The surface this nanobody covers on its target, a DUF2513 domain-containing protein from Bacillaceae, spans helices and a loop, where hydrophobic side chains lie among negatively charged glutamates. Every structure described here, like every gain or loss in binding, is a computational estimate rather than a measurement.

Target: MRRKTMKRDMELIRELLFLIEAQDSIHSQLKIPEEMDRNYVVYQLNLMEQAGLTENNIRYASDQPFYIHSQLTWPGHDFLDSIRNESIWQKSKDSLKSKGLELGQVSFGILTDLVKMKVKESLGMIE

Starting nanobody: QVQLQESGGGLVQAGGSLRLSCTTSGFTFSTGVISWFRQAPGEEREFVGAIGWDGSFTDYADSVKGRFTISRDNAKNTFYLQMNSLKTEDTAVYYCAKRERDYLPRYASEMDYWGQGTQVTVSS

The two are predicted to dock like this:
């Protein structure tokens, strides 16, 4: 499906966090891969800002986003670091699937707590 | 530094199978994803699938799910794309690729290293 419904997309949000972190300077516009729908990306960036993960400056011409700047906040970096490891990310998703849940079916707070638990397990801090 | 080389392409009849190899060199201690892409004449490179270097993660484009399998030979740092039930629309040059920084396996524009490509032709 080329066009997605306007919903919070945690897989894309994770990918956007990587792209924002990888910017060449704090003054650079965010380079959006051609494969991504720009309007859908902007929807996610707005949600990320509402969640305190990013600070954005987005400008429009003819209802199209022509200027996109985004940078990670301190909490944004913390969240990215907790989900950066592919094994931790996959284990978190697997735990949800074992309970019949998908990423879009849990609150951000529950997802955050689940990821923290998986990190602690990988470090031997809990069973 | 990192070098990627594909092999195993060729001509095959529809319904047939083919296995491509991606031989890697220059890795030291890498976490990451090796991605396969393909490009038909006149089209953009299209994501096919990806595997984590440790084998704990695979991802496939919907168009190839259930027909293609990606695997790794740890002893030789070689990644394989097993293609079964081939269709004429699978005809393309197949590339392996790697992104140096992060796990963004589906985006050709984000890849840092590319192989030279190997031609796969599926005849009807």
């Amino acid at each position: 499906m080329r066009r997605k419904t306007m919903k919070r997309d945690m897989e894309l949000i994770r990918e956007l966090l990587f792209l924002i972190e990888a910017q060449d300077s704090i003054h650079s516009q965010l380079k959006i891969p051609e494969e991504m729908d720009r309007n859908y990306v902007v929807y996610q960036l707005n949600l990320m800002e509402q969640a305190g993960l990013t600070e954005n400056n987005i400008r429009y011409a003819s209802d199209q986003p022509f200027y996109i700047h985004s940078q990670l906040t301190w909490p944004g970096h913390d969240f990215l670091d907790s989900i950066r490891n592919e094994s931790i990310w996959q284990k978190s998703k697997d735990s949800l699937k074992s309970k019949g849940l998908e990423l879009g079916q849990v609150s951000f707070g529950i997802l955050t707590d689940l990821v923290k638990m998986k990190v602690k397990e990988s470090l031997g801090m809990i069973e | 530094q990192v070098q990627l080389q594909e092999s195993g392409g060729g001509l095959v009849q529809a319904g047939g199978s083919l296995r491509l190899s991606c031989t890697t060199s220059g890795f030291t201690f890498s976490t990451g994803v090796i991605s396969w892409f393909r490009q038909a004449p006149g089209e953009e490179r299209e994501f096919v699938g990806a595997i984590g270097w440790d084998g704990s993660f695979t991802d496939y484009a919907d168009s190839v799910k259930g027909r293609f399998t990606i695997s790794r030979d740890n002893a030789k740092n070689t990644f394989y794309l097993q293609m079964n039930s081939l269709k004429t629309e699978d005809t393309a040059v197949y590339y392996c690729a790697k992104r140096e920084r992060d796990y963004l396996p589906r985006y050709a524009s984000e890849m840092d290293y590319w192989g030279q490509g190997t031609q796969v032709t599926v005849s009807s």

Residues are numbered sequentially along each chain, not by an antibody scheme. At the start, most contacts come from CDR3, the nanobody's third binding loop. Each variant is made from the best design so far and compared with it.

Does binding survive Y107D+S109Y intact?

Result: No, it is predicted to weaken. In CDR3, Tyr107 hydrogen-bonds to target Glu15 and rests against target Pro33, Glu35 and Met36, while binder Ser109 hydrogen-bonds to that same Glu35. The variant cannot be placed reliably on the target. Aspartate among glutamates and a bulky replacement for serine are both plausible causes.

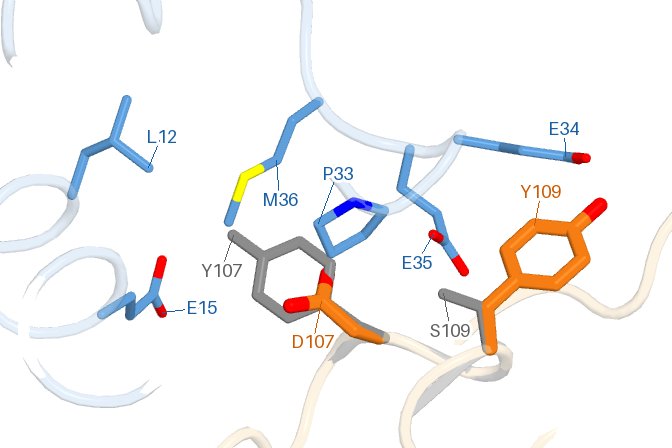
Y107D+S109Y is overlaid on the earlier pose near target Glu15, Pro33 and Glu35, with old side chains gray, new ones orange and target residues blue. Only one of the repeated predictions is pictured each time, with dashes for its possible hydrogen bonds; some don't hold up in repeat predictions, and the text doesn't count them.

Would L104H disrupt binding to the target?

Result: Yes, modelled binding is disrupted. Leu104 in CDR3 nestles against target Glu15, Phe18 and Leu19. With histidine, no dependable pose emerges. Its polar ring is probably a poorer partner for the hydrophobic part of this patch.

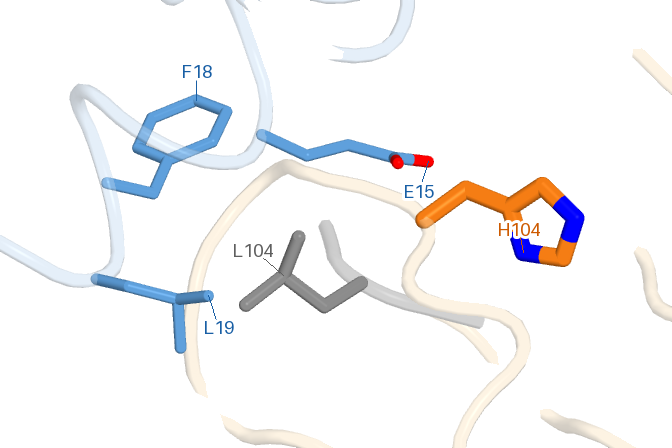
L104H is overlaid on the earlier pose beside target Glu15, Phe18 and Leu19.

True or false: would R99K+Y107F outperform the best design so far?

Result: False, it is expected to underperform. In CDR3, Arg99 only grazes target Ala22, whereas Tyr107 hydrogen-bonds to target Glu15. Phenylalanine keeps the ring but lacks the hydroxyl, which may explain the loss. However, the new pose is uncertain and the lysine could also contribute.

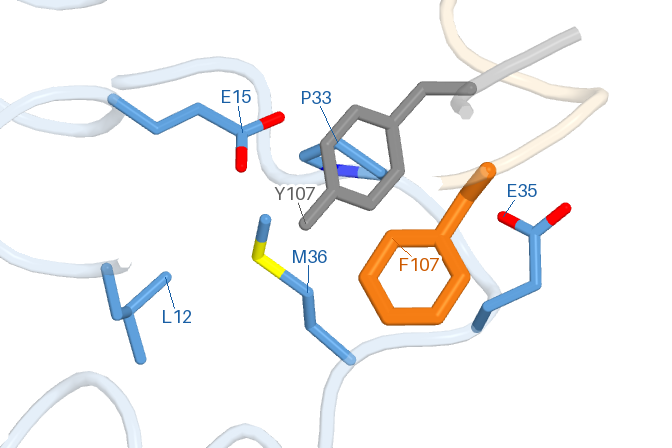
Y107F is shown with target Glu15, Pro33, Glu35 and Met36.

Is S109E predicted to strengthen or weaken binding?

Result: Predicted to weaken it. Binder Ser109 can donate a hydrogen bond to target Glu35 through its small hydroxyl group. A glutamate would probably be repelled there, although the variant gives no trustworthy pose to confirm this.

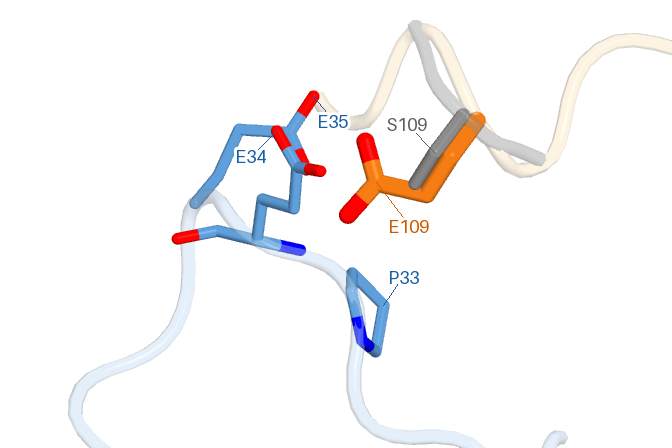
S109E is overlaid on the earlier pose beside target Pro33, Glu34 and Glu35.

For binding, is L104N an upgrade or a downgrade?

Result: A predicted downgrade. Polar asparagine replaces the leucine lying against target Phe18 and Leu19, and the nanobody's placement becomes uncertain. Together with the histidine variant, this suggests that binder position 104 needs hydrophobic character.

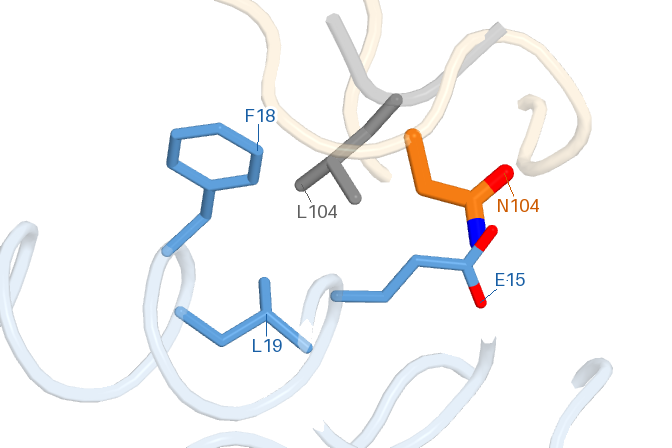
L104N is overlaid on the earlier pose near target Glu15, Phe18 and Leu19.

Would G52S hurt how this binder sticks to the target?

Result: No, it is predicted to help, and the mutation is carried forward. Neither glycine nor serine at this CDR2 position touches the target consistently, but the pose shifts. Binder Tyr103 moves from target Glu86 to target Phe18, while binder Asp102 leaves that phenylalanine and the like-charged target Glu21. The benefit may therefore be indirect, through altered packing and less repulsion.

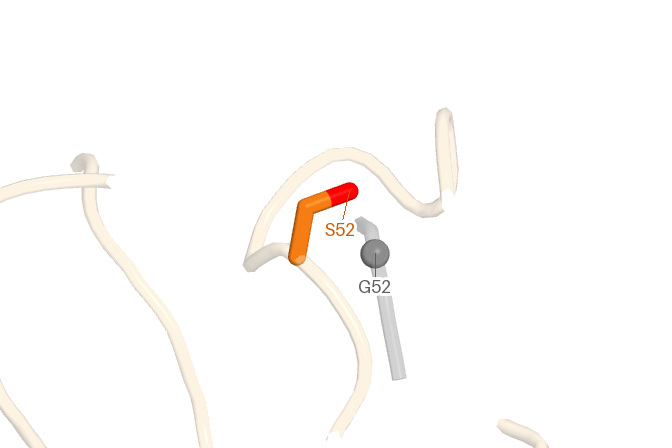
G52S is shown with no target residue near enough to draw.

Does binding survive R101K+Y107R intact?

Result: No, computed binding weakens sharply. In CDR3, Arg101 merely brushes target Ala22, while Tyr107 bridges target Glu15 and the target loop. The variant has no reliable pose. Arginine might seem suited to acidic neighbors, but charge may not make up for tyrosine's fit. Neither mutation is tested alone.

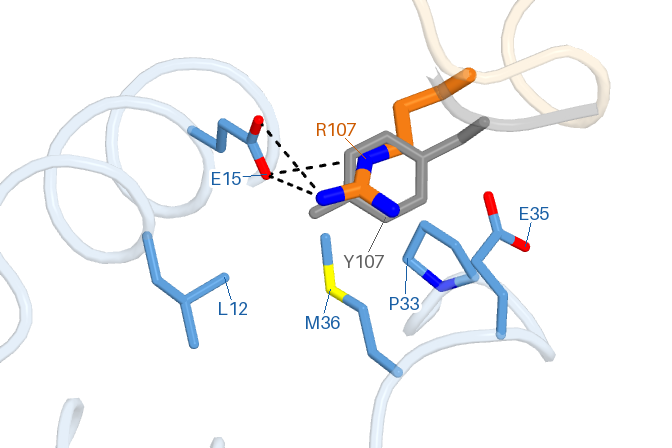
Y107R is shown among target Glu15, Pro33, Glu35 and Met36.

Would A108N+S109I disrupt binding?

Result: Yes, predicted binding is badly disrupted. Binder Ala108 and Ser109 hold target Glu35 through backbone hydrogen bonds. The serine also bonds to it by its side chain and leans on target Glu34. Branched isoleucine has no hydroxyl and could crowd this close approach, but without a credible new pose its effect is hard to separate from the asparagine's.

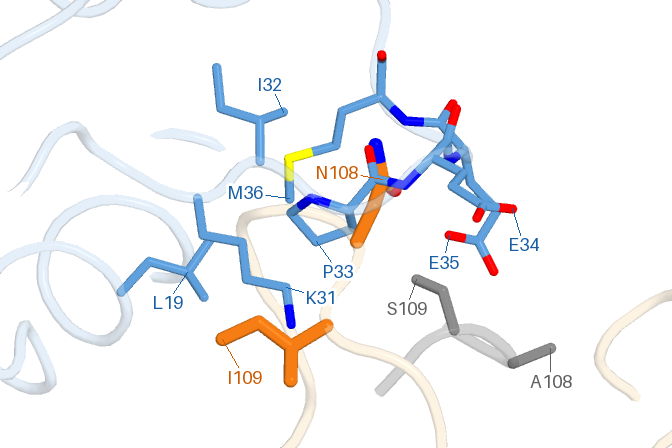
A108N+S109I is overlaid on the earlier pose along target Pro33, Glu34 and Glu35.

True or false: would P105Y+A108K outperform the best design so far?

Result: True, it is predicted to bind better, and both CDR3 mutations are kept. Binder Pro105 has no lasting target contact, whereas Tyr105 lies against target Glu86 and hydrogen-bonds to it. Binder Lys108 preserves the backbone bond to target Glu35, and its positive charge may suit the acidic surroundings. Either mutation could outweigh the apparent costs: binder Asp59 now sits near like-charged target Glu86, and binder Ser109 stops leaning on target Glu34.

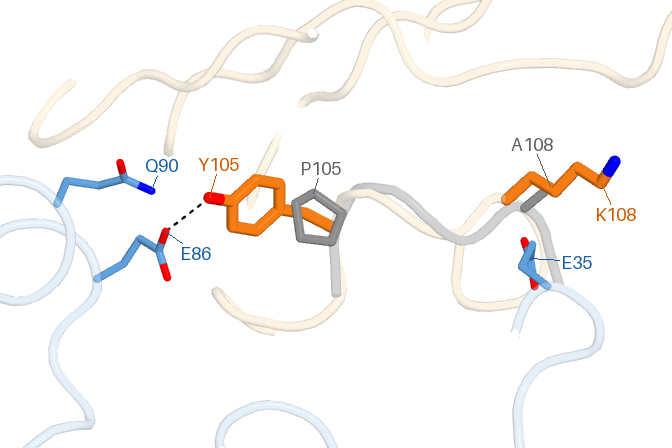
P105Y+A108K is shown with target Glu35, Glu86 and Gln90.

Is S52G+E100D predicted to strengthen or weaken binding?

Result: Predicted to strengthen it, making this the best design so far. Glycine returns to CDR2, and an acidic side chain in CDR3 gets shorter. Neither position contacts the target steadily before or after, so the contacts do not explain the gain. The earlier serine may have become dispensable, or the aspartate may more than offset its removal.

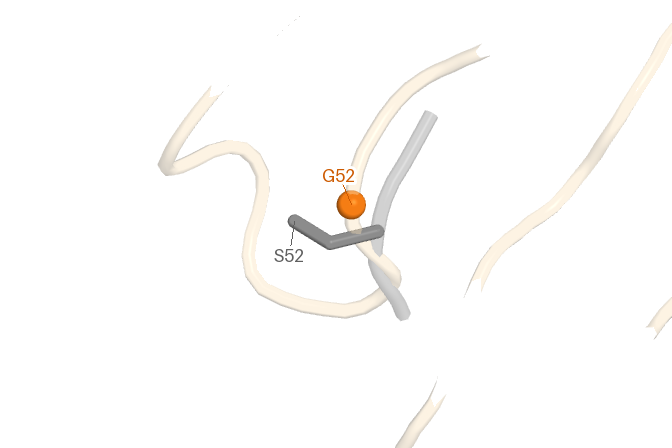
S52G is shown with no target residue within drawing range.

For binding, is F57W+D102R an upgrade or a downgrade?

Result: A computed downgrade. Phe57 in CDR2 lies across target Glu86, Ser87 and Gln90, while the larger tryptophan keeps only Glu86, suggesting a poorer fit. Binder position 102 just skims target Glu86 with either charge. Elsewhere, binder Tyr107 loses its hold on target Glu15, and binder Leu104 exchanges target Leu19 for contacts with target Glu15 and Pro33. Either mutation could drive this rearrangement.

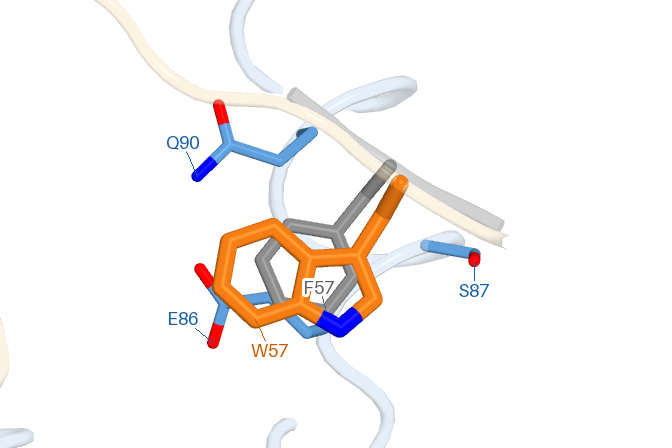
F57W is shown beside target Glu86, Ser87 and Gln90.

Would T31I+E110F hurt how this binder sticks to the target?

Result: Yes, it is predicted to hurt. Position 31 in CDR1 makes no stable contact either way. In CDR3, Phe110 keeps the glutamate's contact with target Pro33 and adds target Leu19, and nearby packing also grows. But binder Ser109 loses its hydrogen bonds to target Glu35, and framework Glu44 approaches target Glu34. Lost bonds and repulsion plausibly cost more than the extra packing returns.

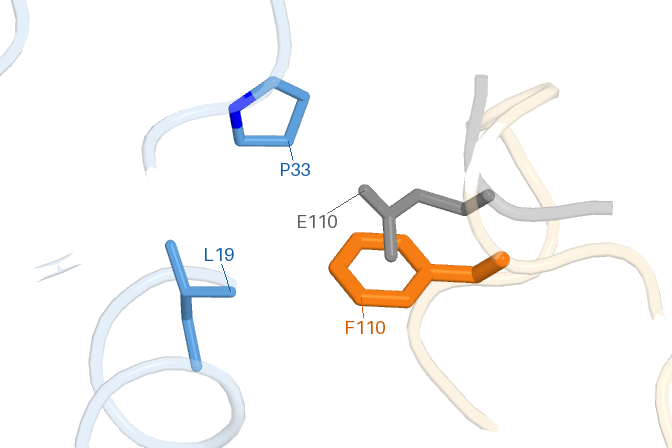
E110F is shown with target Leu19 and Pro33.

Does binding survive S56H+D102A intact?

Result: No, it is expected to weaken greatly. Ser56 in CDR2 makes a backbone hydrogen bond to target Ser87, which the histidine hardly reaches. Binder position 102 stays at the fringe of target Glu86, and binder Tyr105 loses a hydrogen bond to target Gln90. These lost bonds may matter, though this variant alone cannot assign them to either mutation.

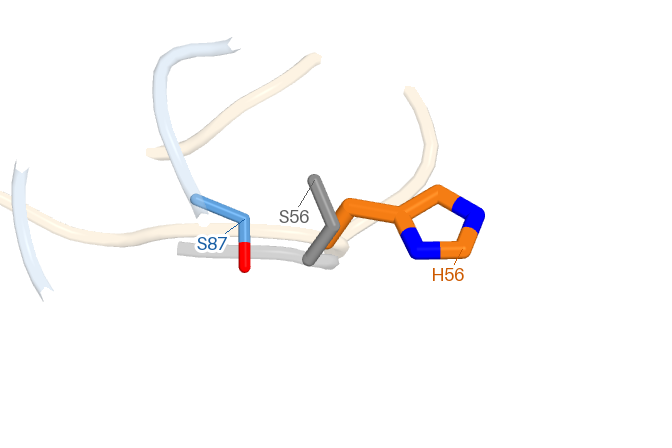
S56H, from the paired mutations, is shown beside target Ser87.

Would S56H alone disrupt binding?

Result: Yes, modelled binding again falls steeply, so the histidine is enough for a large predicted loss. This time the backbone bond to target Ser87 survives, leaving the drop unexplained by contacts. The site may simply favor a small side chain.

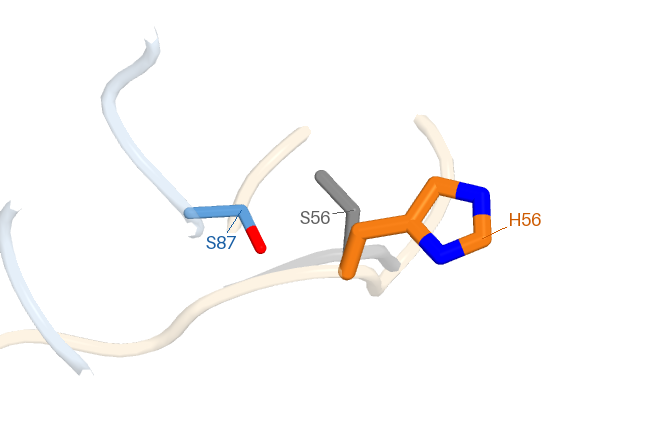
S56H alone is shown beside target Ser87.

True or false: would Y103M+E110V outperform the best design so far?

Result: False, it is predicted to underperform. In CDR3, Met103 still meets target Phe18 and adds target Glu86, Val110 still meets target Pro33, and Asp102 regains target Phe18. Framework Lys65 also moves away from like-charged target Lys97. Against this, binder Phe57 loses target Ser87 and binder Tyr105 loses its bond to target Gln90. Those losses may dominate, whichever mutation causes them.

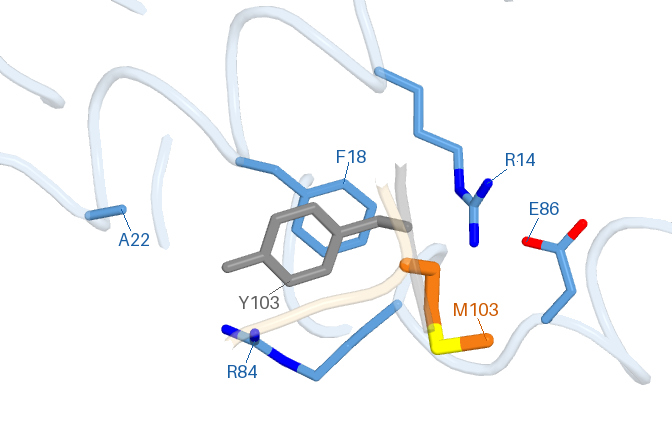
Y103M is shown with target Phe18, Arg84 and Glu86.

The best design overall is the S52G+E100D variant, which differs from the start by E100D+P105Y+A108K. It is predicted to bind far better than the starting nanobody, with moderate confidence in the modelled interface.

Final nanobody: QVQLQESGGGLVQAGGSLRLSCTTSGFTFSTGVISWFRQAPGEEREFVGAIGWDGSFTDYADSVKGRFTISRDNAKNTFYLQMNSLKTEDTAVYYCAKRDRDYLYRYKSEMDYWGQGTQVTVSS

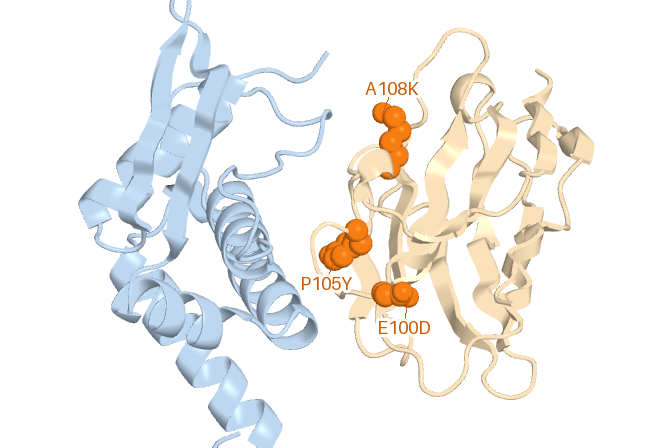
The final complex shows the target in pale blue, the binder in pale orange and the E100D+P105Y+A108K side chains as orange spheres.

For this target, the predictions favor a CDR3 that covers hydrophobic patches while offering hydrogen bonds to the surrounding glutamates. That means hydrophobic Leu104 against target Leu19, Tyr103 against target Phe18, and Tyr107 spanning target Glu15 and the loop. Target Glu35 is best met by backbone bonding at binder position 108 and a small hydroxyl side chain at 109. Binder Tyr105, which bonds to target Glu86 and Gln90, is favored together with binder Lys108, though their separate contributions are unknown. In CDR2, small Ser56 and aromatic Phe57 suit the helix around target Ser87.

On the binder, the predictions argue against polar replacements at 104, histidine at 56 and negative charge at 109. Paired mutations also caution against replacing Tyr107 or adding bulk at 57, 109 or 110. Extra packing looks like a poor trade when it costs hydrogen bonds to the target's acidic loop.